# Shaping an antibody interface against the histidine kinase SypF

The starting design is an antibody Fv that sits on a mostly helical surface of SypF, a signal transduction histidine kinase from Vibrio ishigakensis. The heavy chain's loops make most of the contacts, with the light chain along one edge.

Target, possibly a single domain of the protein: MIKHRLMNMIQQDEPPKDSSSESNKERAHMSDSLIDTQVLDQMVADTSAEVLPMLIDAFLEESATRMSEIESALTTQDVKLLEFESHTLGSTALAMGARSLGNLSRAVEAHCINGQLEQAFSKGANLPPLLIQTRDALEEHKNSL

Starting design: VH: QVQLVQSGAEVKKPGSSVKVSCKASGGTDDDNRYSWVRQAPGQGLEWMGWINAEFRFSNYAQKFQGRVIITADESSNTAYMELNSLKSEDTAVYYCAKEGIFPDFSSGNPIVLVLDIWGQGTMVTVSS VL: DIVLTQTPLSLPVSLGDQASISCRSSQSLLQSNGNNNLHWYLQKPGQSPKLLIYKVSNRASGVPDRFSGSGSGTDFTLKISRVEAEDLGVYFCSQIVLTLDITFGAGTKLELK

Numbering runs sequentially along each chain, and binder residues are marked heavy or light. Each mutant is built on the template, the best design so far, and compared with it. All structures and binding effects here are computed, and would take experiments to confirm.

## CDR-H2 and the surrounding loops

What does heavy E54P + light N35E do? Heavy E54 forms a salt bridge with target K123, while light N35 has no consistent partner. Predicted affinity falls sharply, and the antibody cannot be placed reliably. Losing the charge pair or constraining the loop with proline could be responsible, though the light edit may contribute.

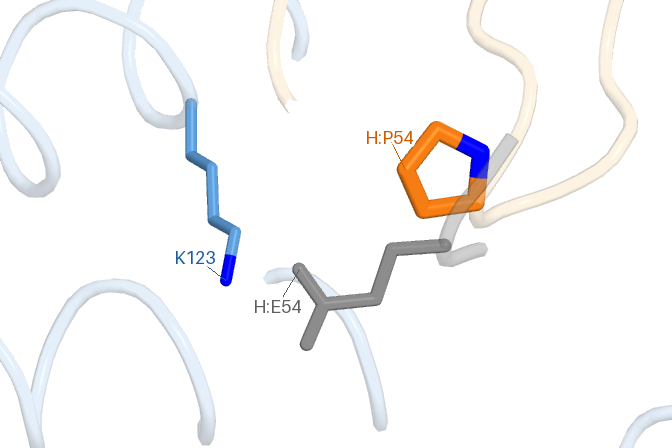
Heavy E54P beside target K123, with the old side chain gray, the new one orange and the target blue. These views use one predicted model apiece and draw its polar contacts as dashes; the description keeps to bonds found in a majority of the models.

How about heavy W50Y + heavy I111D? Heavy W50 rests on target P129. Heavy I111 lies against target E118, F121 and S122, with a backbone hydrogen bond to target Q77. The modelled interface deteriorates severely, leaving no trustworthy pose. Aspartate probably suits neither the aromatic ring nor the acid nearby, but its effect cannot be separated from that of losing tryptophan.

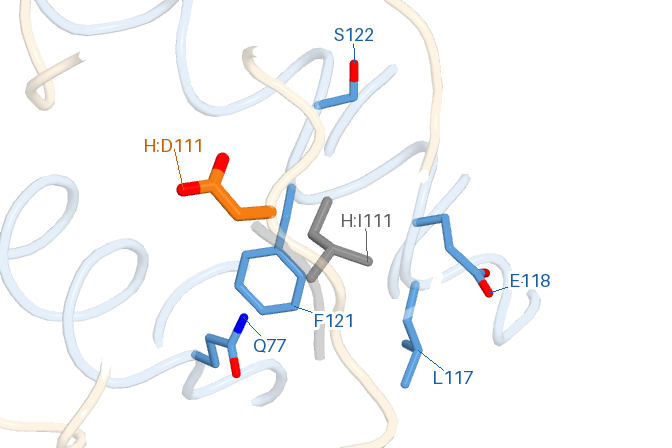
Heavy I111D with target Q77, L117, E118, F121 and S122.

What happens with heavy F55V alone? The phenylalanine nestles against target N103, L104 and K123. This edit is predicted to diminish binding greatly, and no dependable pose emerges. Valine is also hydrophobic, so the site probably needs the reach and broad face of the ring.

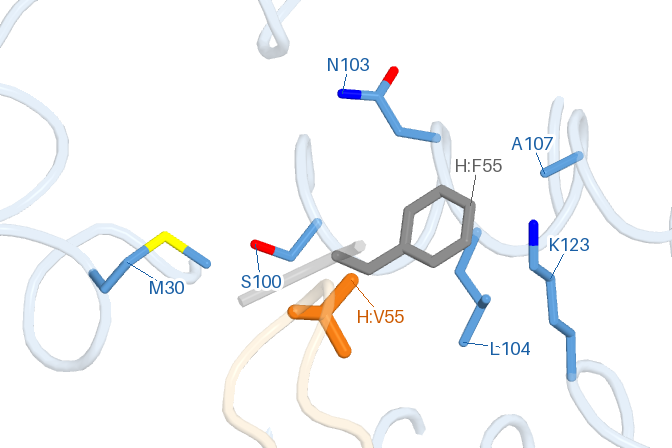
Heavy F55V with target M30, S100, N103, L104, A107 and K123.

Does light L98Y make a difference? This CDR-L3 leucine touches target L74. Predicted affinity is essentially unchanged, so the leucine stays. Tyrosine meets the same residue, apparently gaining little from its ring or hydroxyl.

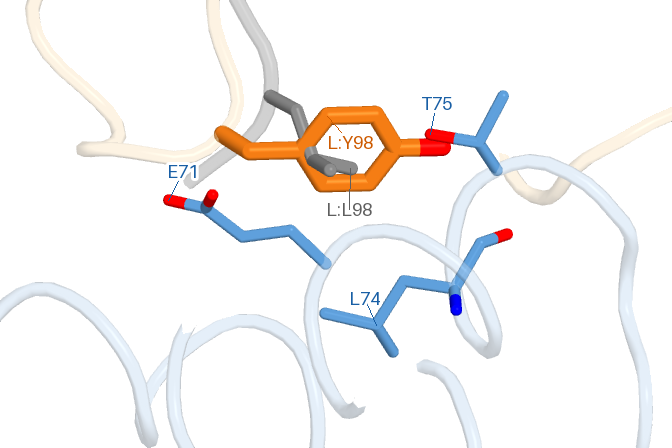
Light L98Y with target E71, L74 and T75.

What follows from heavy R33Q + heavy S58V? Heavy R33 leans on target N126, and the heavy S58 backbone hydrogen-bonds to target Q133. Predicted affinity is lower, and the starting design remains the template. Glutamine gains a hydrogen bond to target N126 and valine keeps the backbone bond, but the antibody shifts. Heavy N52 loses its bond to target N126 and light T99 leaves target P128, which may outweigh the gain.

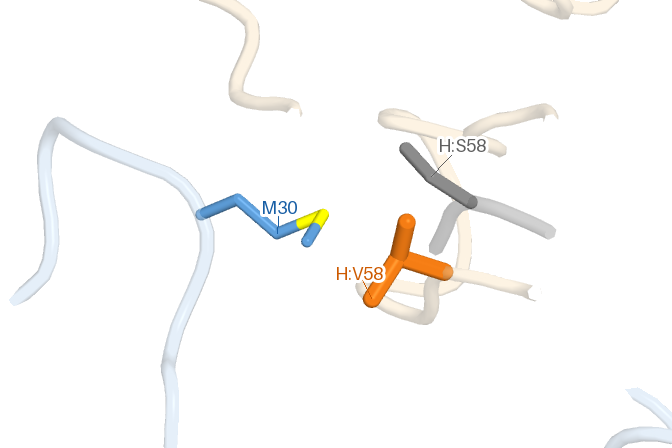
Heavy S58V with target M30.

## CDR-H3 and the light-chain edge

How does heavy R56I + heavy P110R fare? Heavy R56 makes no lasting contact, and heavy P110 touches target Q77. The pair is predicted to boost binding and becomes the template. Heavy R110 lies along target T76 and Q77 and hydrogen-bonds to the former's backbone, while heavy I56 has no regular partner. Light L100 gains contact with target A125, as light L98 and T99 leave target L74 and P128. Arginine's long, hydrogen-donating side chain is a plausible cause, although neither edit is tested alone.

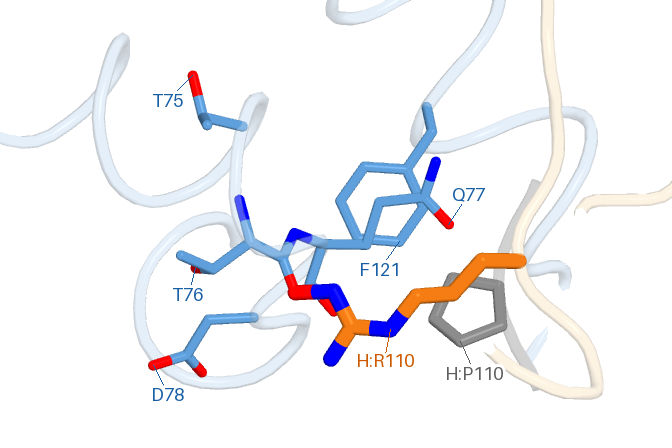
Heavy P110R with target T75, T76, Q77, D78 and F121.

What about heavy D116N + light Q31D? Heavy D116 has no stable target contact, and light Q31 rests on target T75. Predicted affinity holds about level, and neither edit is kept. Light D31 still meets target T75. Hydrogen bonds from heavy R33 to target N126 and from light N33 to the target T75 backbone disappear, as does contact between heavy F55 and target A107. Why these losses cost so little is unclear.

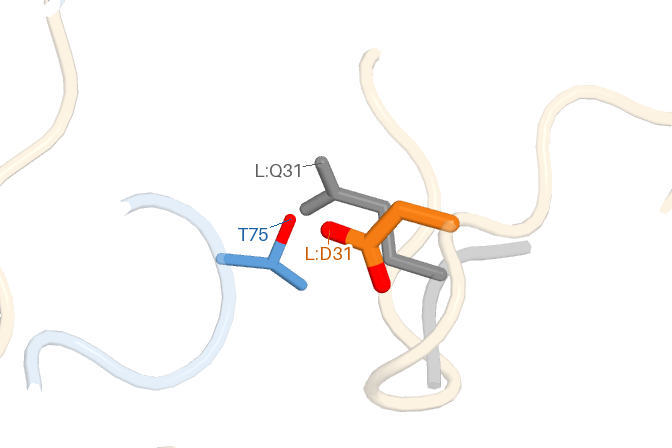
Light Q31D with target T75.

Where does heavy D31S + light L100V lead? Heavy D31 grazes target S122, while light L100 sits against target A125 and P129. Predicted affinity is much lower. Neither replacement holds a contact, and heavy F55 leaves target A107, although heavy R110 gains a backbone hydrogen bond to target Q77. Valine may be too short to reach the helix, but the serine could share responsibility.

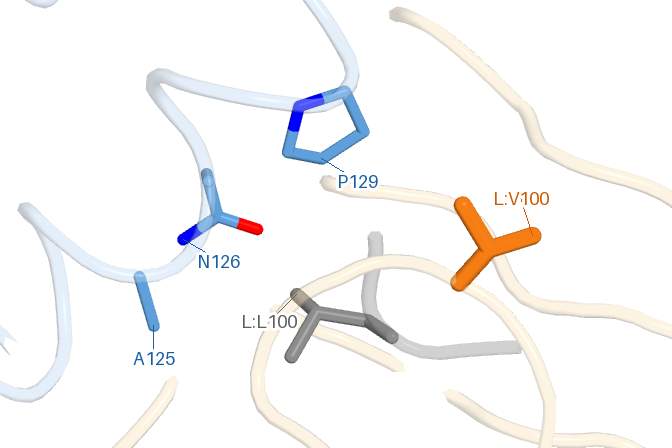
Light L100V with target A125, N126 and P129.

What does light L98F + light L100A change? In this template, light L98 touches target E71 and P128, and light L100 touches target A125 and P129. The modelled interface deteriorates greatly. Phenylalanine settles against target L74 and A125, while alanine loses touch. Heavy D31 gains a salt bridge with target K123, and heavy R33 trades its hydrogen bond to target N126 for simple contact. Both mutants that shorten light L100 fare badly, suggesting that its reach matters, though neither isolates it.

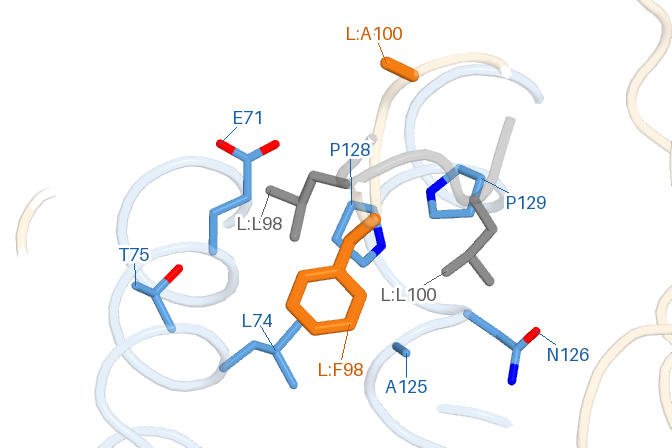
Light L98F + light L100A with target E71, L74, T75, A125, N126, P128 and P129.

What is the effect of heavy E99D? This CDR-H3 glutamate has no persistent contact with the target. Predicted affinity rises, and the edit joins the template. Aspartate makes none either, so contacts do not explain the gain. The shorter acid might support the loop's shape.

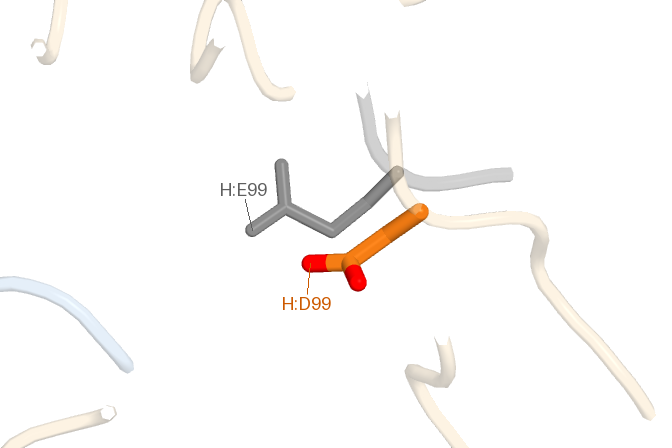
Heavy E99D, with no target residue near enough to draw.

How does heavy I56V + heavy R110A compare? Heavy I56 lacks a regular partner, and heavy R110 now only brushes target Q77. The pair is predicted to diminish binding and is dropped. Valine touches target R27 and alanine sits against target Q77, so added contact need not mean higher predicted affinity. Arginine's length or charge may be missed, or the change to valine may matter.

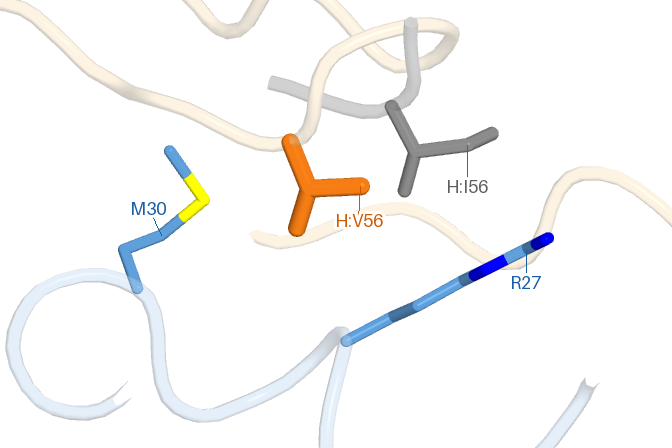
Heavy I56V with target R27 and M30.

What comes of heavy D30M + heavy L113R? Heavy D30 touches and hydrogen-bonds to target Q119, and heavy L113 rests on target S122. Predicted affinity falls steeply, with no reliable placement of the antibody. Arginine may crowd a charge into a snug site, and methionine cannot reproduce aspartate's hydrogen bond. Either could account for the loss.

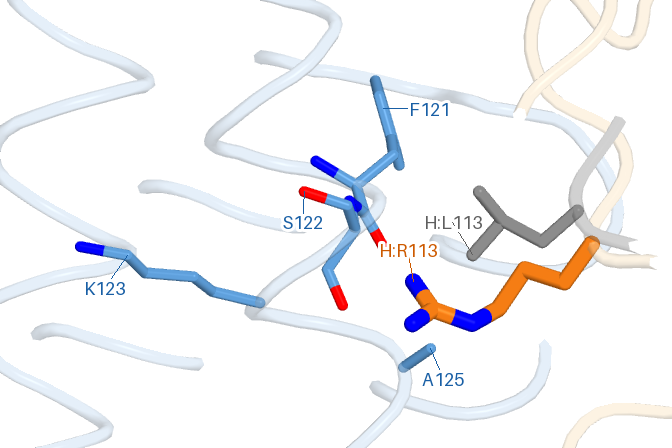
Heavy L113R laid onto the template's pose, with target F121, S122, K123 and A125.

## CDR-L1 and the base of CDR-H3

What does light Q31D + light N33G do? Light Q31 touches target T75, and light N33 hydrogen-bonds to that threonine's backbone. The modelled interface improves, and both edits enter the template. Light D31 keeps the contact, while light S32 and the backbone of light G33 form hydrogen bonds to target T75. Glycine's flexibility may let the loop fit more closely. The earlier neutral mutant containing light Q31D fits that reading, but its different background leaves the credit uncertain.

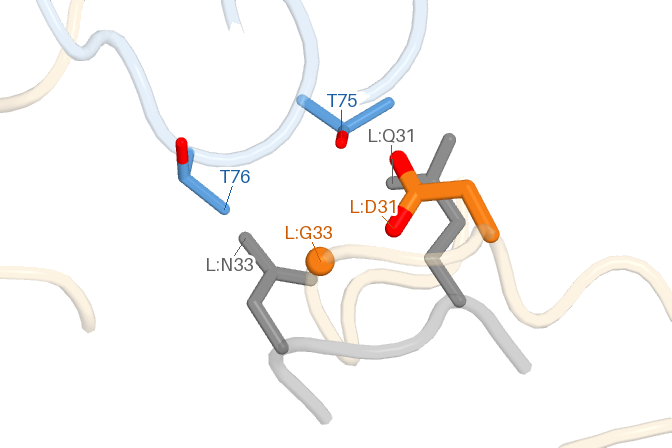
Light Q31D + light N33G with target T75 and T76.

And light D31T? The aspartate lies against target T75. Predicted affinity is lower, so light D31 stays. Threonine touches the same residue, leaving the contacts uninformative. The lost charge or the branched shape might be unfavorable here.

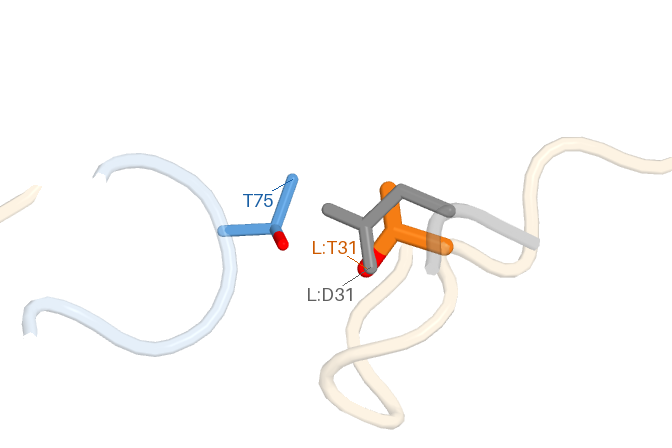
Light D31T with target T75.

What happens with heavy L115A + heavy D116N? Neither original residue consistently touches the target. Predicted affinity falls, and the template stands. The replacements also lack contacts, yet heavy R33 loses its hydrogen bond to target N126 and heavy F57 leaves target P129. Since heavy D116N also appears in a neutral mutant, lost internal support from the leucine is a reasonable but unproven explanation.

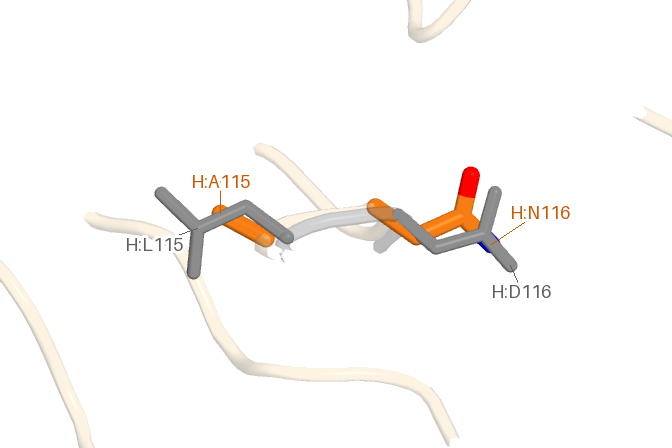
Heavy L115A + heavy D116N, with no target residue near enough to draw.

## The whole interface

The best design combines heavy R56I + heavy E99D + heavy P110R + light Q31D + light N33G. Its predicted affinity is much higher than the starting design's, and its interface is modelled with confidence.

Its sequence: VH: QVQLVQSGAEVKKPGSSVKVSCKASGGTDDDNRYSWVRQAPGQGLEWMGWINAEFIFSNYAQKFQGRVIITADESSNTAYMELNSLKSEDTAVYYCAKDGIFPDFSSGNRIVLVLDIWGQGTMVTVSS VL: DIVLTQTPLSLPVSLGDQASISCRSSQSLLDSGGNNNLHWYLQKPGQSPKLLIYKVSNRASGVPDRFSGSGSGTDFTLKISRVEAEDLGVYFCSQIVLTLDITFGAGTKLELK

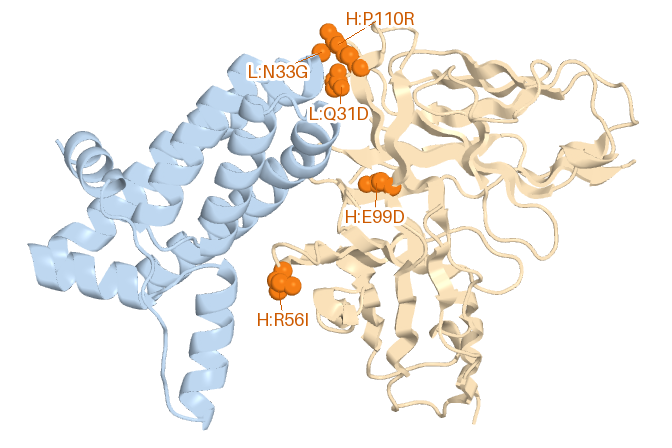
The final complex, with the target pale blue, the binder pale orange and side chains that differ from the start as orange spheres.

The predictions favor large nonpolar side chains against the target's helices. The clearest case is aromatic heavy F55 on target N103, L104, A107 and K123. Heavy W50 and F57 and light L100 cover target P129, while heavy I111 and L113 meet target F121 and S122, respectively. Light L98 tolerates tyrosine.

Around these, the favored design keeps polar partners: acidic heavy E54 for target K123, heavy R33 and N52 for target N126, and the heavy S58 backbone for target Q133. Near target T75 to Q77, it pairs long, basic heavy R110 with compact light D31, S32 and G33. Away from the contact surface, aspartate is preferred to glutamate at heavy 99.

The predictions argue against valine at heavy 55 and threonine at light 31. Less certainly, because the evidence comes from paired edits, they also discourage proline at heavy 54, charges at heavy 111 or 113, and shortening light L100 or heavy L115.